Designing a minibinder against an Rrf2 protein

The surface covered by the binder is a patch of helices and loops on the Rrf2 protein of Desulfovibrionaceae, where small and nonpolar residues lie among charged side chains and exposed backbone. The binder is a helical protein of 64 residues. All structures and binding changes described here are computed, not measured: each outcome reflects how a prediction rates that variant's interface.

Target sequence: MRCQDCLFHISRLDDFHEETMRITTKSRYATRMVLDIAVHGQHGPVLSRDIAERQDIPLKYLEKLIRELRKAGLIVSRRGPQGGHTLAIPATDITVGDIVRIMECPPKYDDCACADNDCEGCPMAEGCLTRNIWVETTRCMFEKLDSFVIGELIK

Starting binder sequence: PSYEEQLRELIRRLKEILARTRDRQDAAIKAVMIGIQERKIAKGTDDGAEYVVASGRRVLNHFQ

Structure prediction before any mutation:
């Protein structure tokens, strides 16, 4: 239990393999949308309907993803005839891992409150061993996702 | 102040906002945006330093 005193108060050790091993349609569409804005937004804002058409995403669903990315601060939107969407952060600073984290909001398992990395005597020691399997798997997955920088993918 | 000093100050202010954030999803999102800024420091951004600080300030303004 003390090994789970993390920033976000994540308390469920056994939820990992069901939720964090999935990259859903939501994340795939959000990634394609960010890539589309990165490619087509170099000369001005990109319209929702143009993204939806190019990426074959239902417009209503895409508008939902835009709202989530705007709330996260990854996209800036302008109204009006010259309006549309642009990246709020340079494409070279965004990874696919960033997008997946925003869309999936995975549990954060790797913040252990045990002092000095000494888990000996911790009442959760057996649970920590099982947790380490899923923590290491999740770390590897995001290390790979973070290797895909949006600005490099569009070159 | 130097580019790195400016970015570290922006990160500090973002972390203060994160500390006040009670919603789990909002906090997780803010942590991602802070991580983006922290990676800028690790990269050593001699090129485009103005853009890097400007984008970090935009993120700070978004969450204020």

In the starting model, the binder's second helix lays Ile29 against target Ala72, Val32 against Asp98, Arg101 and Ile102, and Met33 and Ile36 against Ile89 and nearby residues. Binder Arg39 and Lys40 form salt bridges with target Asp98 and Asp93, respectively. From the third helix, Arg58 and His62 hydrogen-bond to the target backbone, Val59 meets Ile89, and Phe63 meets Ala72. This binder is the first lead. Every mutation below is made in the binder and judged against the current lead.

Design 1. Ile29Val with Lys43Leu, when compared with the current lead, produces much looser predicted binding. The model cannot place this variant reliably, so its contacts are unknown. In the lead, Ile29 rests on target Ala72, and Lys43 just reaches Thr92 and Asp93. Valine shortens the first side chain, while leucine removes a positive charge near an aspartate. Either change could be responsible, and neither is kept.

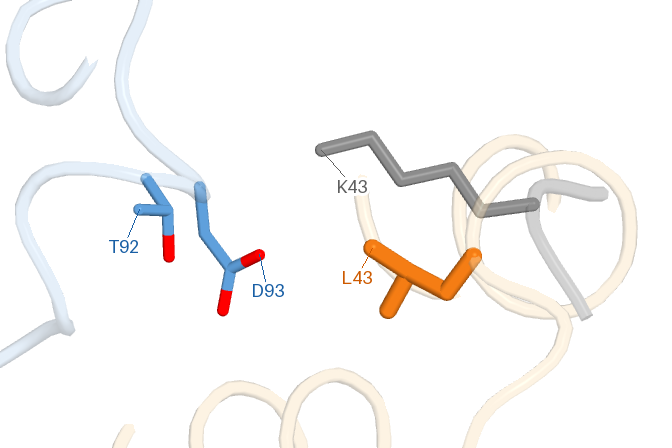
Lys43Leu near target Thr92 and Asp93, with the variant laid onto the earlier design's pose; the old side chain is gray, the new one orange and the target's residues blue. Here and below, any dashes link polar atoms that lie close in one sampled model; the text counts only contacts that most of the models share.

Design 2. The Ala31Val, Val59Leu variant is predicted to bind far less strongly, and no dependable bound arrangement emerges. Ala31 has no consistent contact with the target, whereas Val59 lies against target Ile89. Both replacements add bulk, which could crowd the interface or disturb the fit between the binder's own helices. The lead is unchanged.

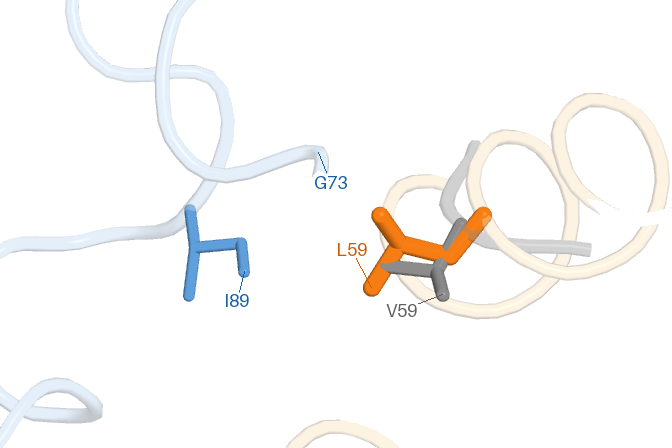
Val59Leu with target Gly73 and Ile89.

Design 3. In this binder, Val32Arg with Phe63Tyr sharply reduces predicted binding and leaves the binder's placement uncertain. Val32 nestles among target Asp98, Arg101 and Ile102. An arginine might in principle pair with the aspartate, but it must fit a long, charged side chain into a valine's space beside another arginine. Tyrosine, meanwhile, adds a hydroxyl to the ring that touches target Ala72. The two effects cannot be separated, and both mutations are dropped.

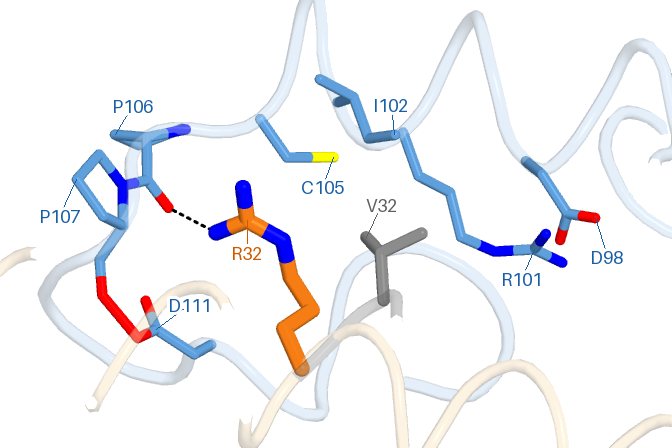
Val32Arg with surrounding target residues, including Asp98, Arg101 and Ile102.

Design 4. Together, Asp26Glu, Arg39Lys and Phe63Lys greatly weaken predicted affinity for the target. Again the model settles on no clear complex. In the lead, Arg39 both pairs with target Asp98 and hydrogen-bonds to the backbone of Asp93, a double role that its branched guanidinium group may fill more easily than a lysine amine. Lys63 also puts a charge where an aromatic ring meets target Ala72, while Glu26 lengthens a residue that only grazes Lys71. The lead stands.

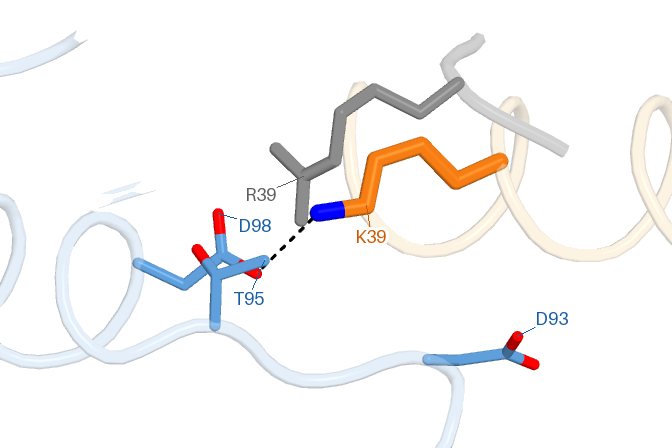
Arg39Lys with target Asp93, Thr95 and Asp98.

Design 5. Tyr3Pro with Ile29Lys produces tighter predicted binding than the current lead. Position 3 stays clear of the target. Where Ile29 touches only target Ala72, Lys29 stretches along Lys71, Ala72 and Ile102 and forms a salt bridge with Glu68. Lysine plausibly suits this spot because its hydrocarbon stem preserves nonpolar contact while its tip reaches the acid. Binder Arg24 and Ala28 also engage target Cys105, although Ile36 and Val59 lose touch with Ile89. The gain belongs to the pair, and both mutations enter the new lead.

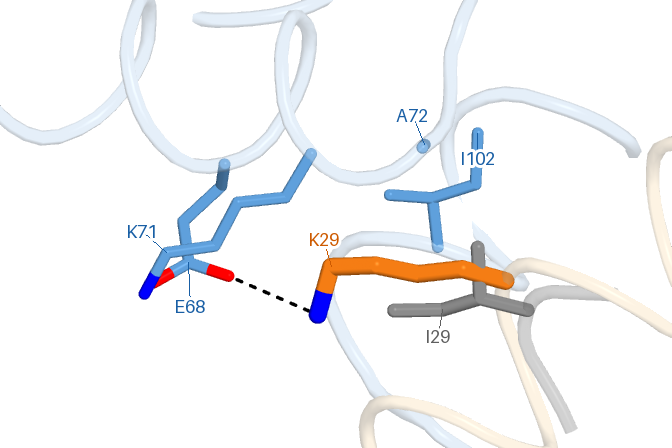
Ile29Lys with target Glu68, Lys71, Ala72 and Ile102.

Design 6. The Lys40Arg, Tyr51Glu variant is predicted to bind more strongly. Arg40 keeps the salt bridge that lysine makes with target Asp93, while Glu51 gives up the tyrosine's contact with Pro90. These local changes do not explain the improvement by themselves. A small shift of the whole binder may contribute: its Lys43 gains a hydrogen bond to the backbone of target Thr92 and its Val59 returns to Ile89, as its Arg24 leaves Cys105. Both mutations are carried forward.

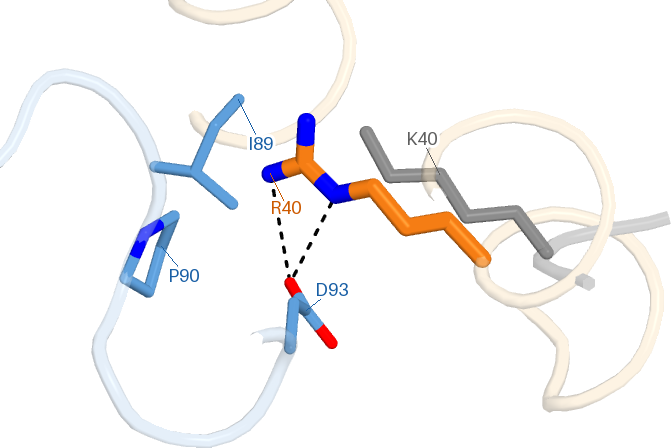
Lys40Arg with target Ile89, Pro90 and Asp93.

Design 7. In this binder, Leu7Met with Arg24Pro does not appreciably alter predicted binding. Position 7, in the first helix, is away from the interface with either residue. Arg24 only brushes target Pro106, Pro107 and Lys108, and proline loses even that, suggesting that this fringe contact contributes little in the current lead. Neither mutation is adopted.

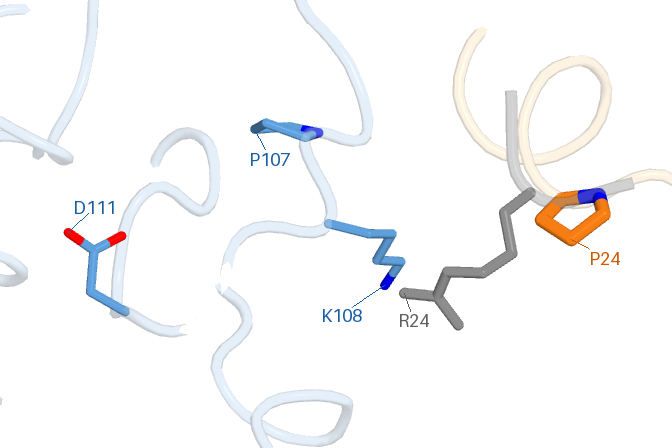
Arg24Pro near target Pro107, Lys108 and Asp111.

Design 8. Gln25Glu with Lys29Ala leaves predicted affinity about as it is. Ala29 retains only the contact with target Ala72, so the salt bridge to Glu68 disappears. However, Glu25 sits more firmly against target Cys105 than glutamine does, binder Asp26 pairs with target Lys71, and binder His62 closes on Lys71 and Gly73. These gains may offset the loss; in any case, Lys29 is not indispensable in the model. The lead remains the same.

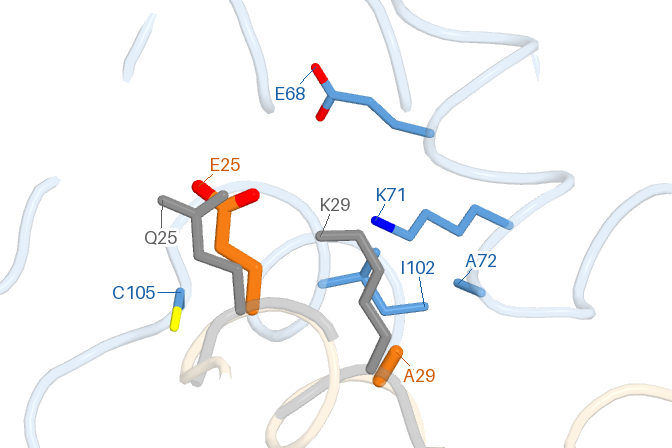
Lys29Ala and Gln25Glu with target Glu68, Lys71, Ala72, Ile102 and Cys105.

Design 9. Ala27Ser, Asp47Glu and Ala54Glu, when compared with the current lead, produce roughly equivalent predicted binding. None of these positions holds a lasting contact with the target before or after mutation, which probably explains why polar replacements are tolerated. Target Ile89 trades partners, exchanging binder Met33 and Val59 for Ile36 and Ser55, with no evident net benefit. The mutations are set aside.

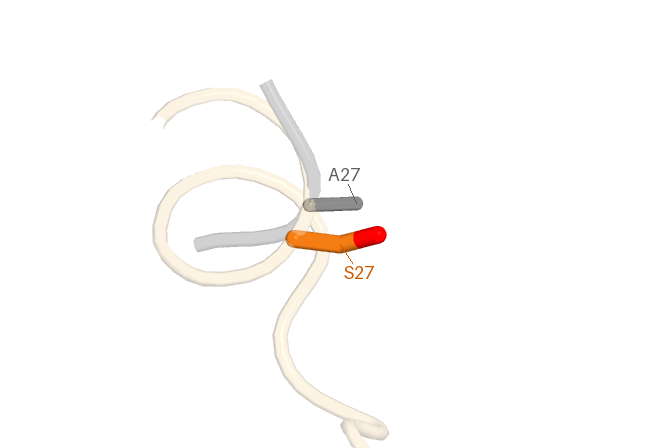
Ala27Ser, with no target residue close enough to be drawn.

Design 10. The Arg24Leu, Ser55Thr variant is expected to bind much less strongly, and the model finds no trustworthy position for it. Both original residues make only glancing contacts, Arg24 with the target loop around Pro107 and Ser55 with Ala88 and Pro90. Because proline is tolerated at position 24, loss of the arginine alone is an unlikely cause. Threonine's extra methyl may crowd position 55, or leucine may be unsuitable at 24; the contacts do not decide the matter. Neither is retained.

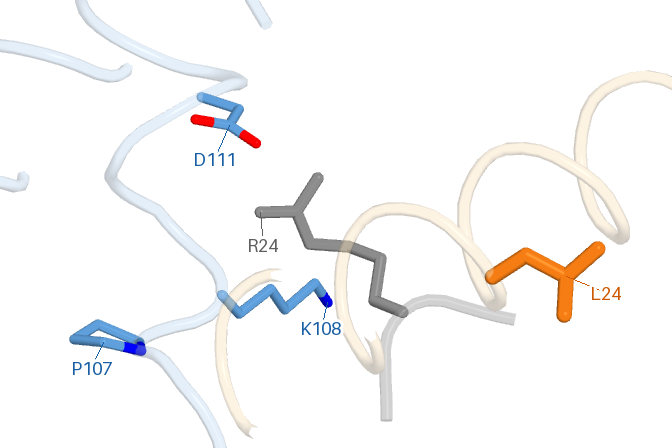
Arg24Leu near target Pro107, Lys108 and Asp111, with the variant laid onto the earlier design's pose.

Design 11. In this binder, Lys29Glu, Ile36Leu and Phe63Met greatly reduce predicted binding, leaving no reliable model of the complex. Glu29 reverses the charge that pairs with target Glu68, and repulsion could cost more than the simple removal of charge in Design 8. Yet Leu36 also reshapes a side chain lying against target Asp98, and Met63 removes the ring beside Ala72, so the blame cannot be assigned. The lead is unchanged.

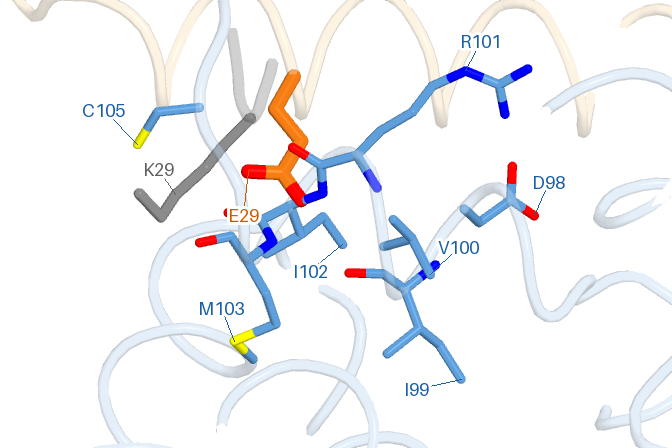
Lys29Glu, with the variant laid onto the earlier design's pose, shown with target residues including Asp98, Arg101, Ile102 and Cys105.

Design 12. Lys29Ile with Arg40Lys, which restores the starting residues at both positions, weakens predicted affinity for the target. Ile29 touches only target Ala72 and cannot pair with Glu68. Lys40 still lies against target Asp93 but forms no salt bridge in this model. Binder Phe63 also leaves Ala72, while Ile36 and Arg58 recover some contacts. Losing charge pairs at both ends of the interface is a plausible cause in this background, and the lead keeps Lys29 and Arg40.

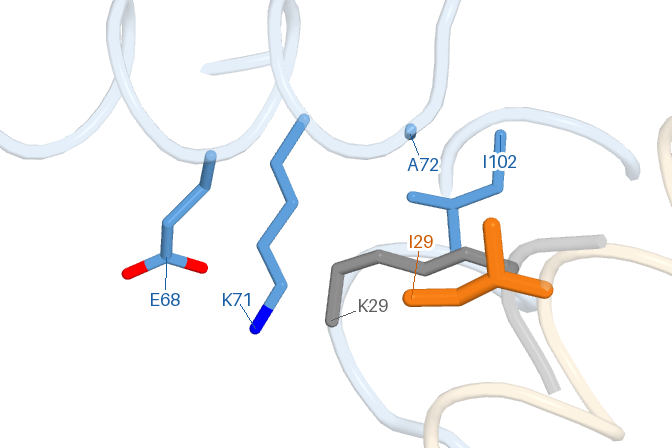
Lys29Ile with target Glu68, Lys71, Ala72 and Ile102.

Design 13. Ala28Leu, Arg58Phe and Phe63Glu together produce much looser predicted binding than the current lead. Leu28 meets target Cys105 in place of Pro106, Phe58 loses the arginine's faint contact with Ala88, and Glu63 abandons Ala72. Binder Val59 also parts from target Ile89, and His62 loses its hydrogen bond to the backbone of Arg70. The third helix thus appears to lose much of its hold, which a new contact between binder Arg40 and target Pro90 does not repay. All three mutations are discarded.

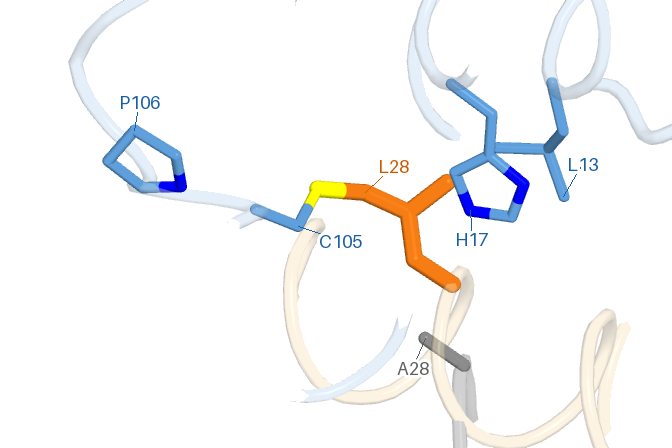
Ala28Leu with target Leu13, His17, Cys105 and Pro106.

Design 14. The Lys30Leu, Lys43Arg, Glu50Asp variant is predicted to bind far more strongly. Only position 43 touches the target, and arginine repeats the lysine's interactions: a hydrogen bond to the backbone of Thr92 and a salt bridge with Asp93. Its broader charged group may hold them more securely, or Leu30 and Asp50 may act through the binder's own structure. Elsewhere, binder Ile36 and Val52 settle against target Ile89 as Met33 leaves it, and Arg24 regains its hydrogen bond to the backbone of Cys105. No single change accounts for the size of the gain, and all three pass into the new lead.

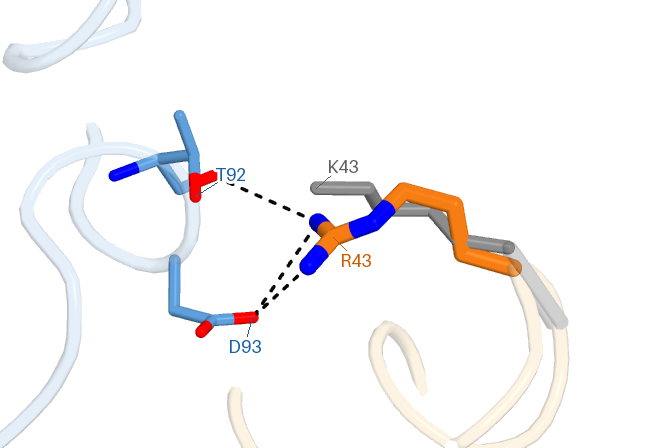
Lys43Arg with target Thr92 and Asp93.

Design 15. In this binder, Gln25His with Lys29Ile leaves predicted binding essentially unaltered. His25 takes over the glutamine's contact with target Cys105. Ile29 still touches target Lys71 and Ala72 but gives up Glu68, and binder Arg58 slips off Val76. As in Design 8, a salt bridge appears between binder Asp26 and target Lys71 and may compensate. The lead stands.

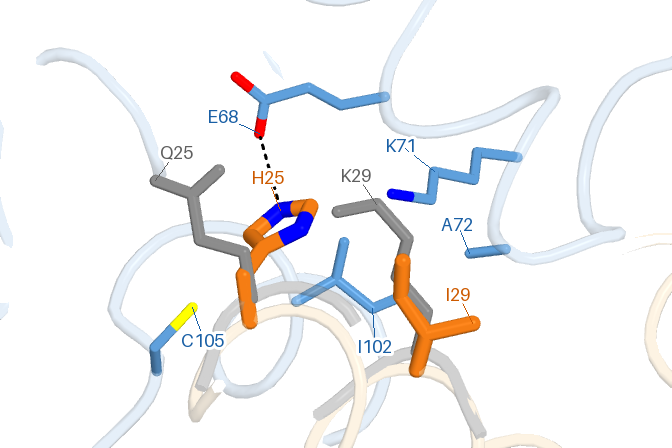
Lys29Ile and Gln25His with target Glu68, Lys71, Ala72, Ile102 and Cys105.

Design 16. Lys29Ile, Arg40Lys and Ser55Ala leave predicted affinity for the target much as it is. The salt bridge to target Glu68 is lost and binder Asp26 again pairs with Lys71, while Lys40 this time keeps the salt bridge to Asp93. Ala55 cannot make the serine's hydrogen bond to the backbone of target Gly73, apparently at little cost. The same two reversions lower predicted binding in Design 12, so their effect seems to depend on context, whether that is the newer lead or the accompanying Ala55. The mutations are not kept.

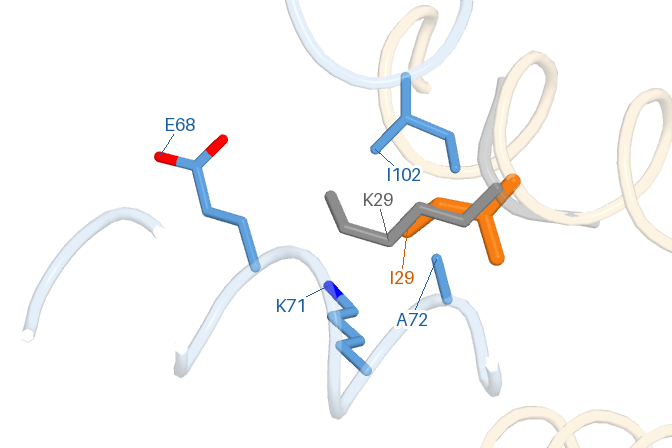
Lys29Ile with target Glu68, Lys71, Ala72 and Ile102.

The best binder overall is Design 14, which carries Tyr3Pro, Ile29Lys, Lys30Leu, Lys40Arg, Lys43Arg, Glu50Asp and Tyr51Glu. Its interface is modelled with confidence, and it is predicted to bind far more strongly than the starting binder.

Final binder sequence: PSPEEQLRELIRRLKEILARTRDRQDAAKLAVMIGIQERRIARGTDDGADEVVASGRRVLNHFQ

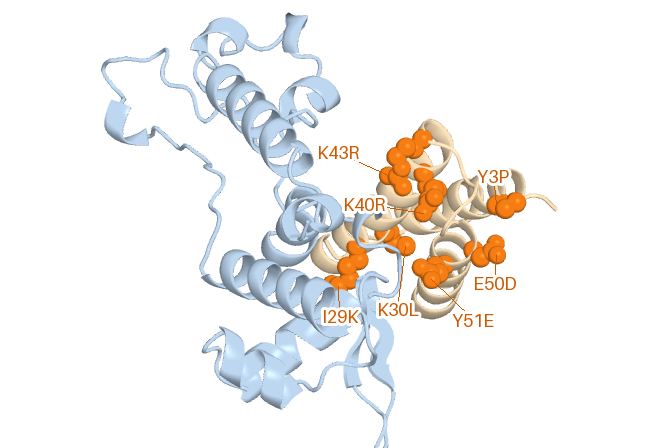
The whole final complex, with the target pale blue, the binder pale orange and the side chains that differ from the start as orange spheres.

On this target, the predictions favor a binder whose second helix presents positive charges to Asp93 and Asp98. Arginines at binder positions 39, 40 and 43 do so, with Arg39 and Arg43 also hydrogen-bonding to the backbone, although lysine can serve at 40 in some contexts. In the middle of the interface, the favored design keeps nonpolar side chains of modest size: binder Val32 against target Ile102, Met33 against Gly73, and Ile36 and Val52 against Ile89. Position 29 should cover target Ala72. Lysine there adds a salt bridge to Glu68, but alanine or isoleucine is tolerated in models where binder Asp26 pairs with target Lys71. Binder residues 24, 25 and 28 meet Cys105 at one edge, and Ser55, Arg58 and His62 bring the third helix against Gly73, Val76 and Lys71.

The predictions argue against a negative charge at binder position 29, a long charged residue at 32, extra bulk at 55 or 59, and the loss of Arg39 or of the positive charge at 43. Every design that replaces Phe63 also fares much worse, although that residue is not among the main contacts of the final model. Each of these cautions comes from mutations made in combination, so it marks a risk and does not establish an individual cause.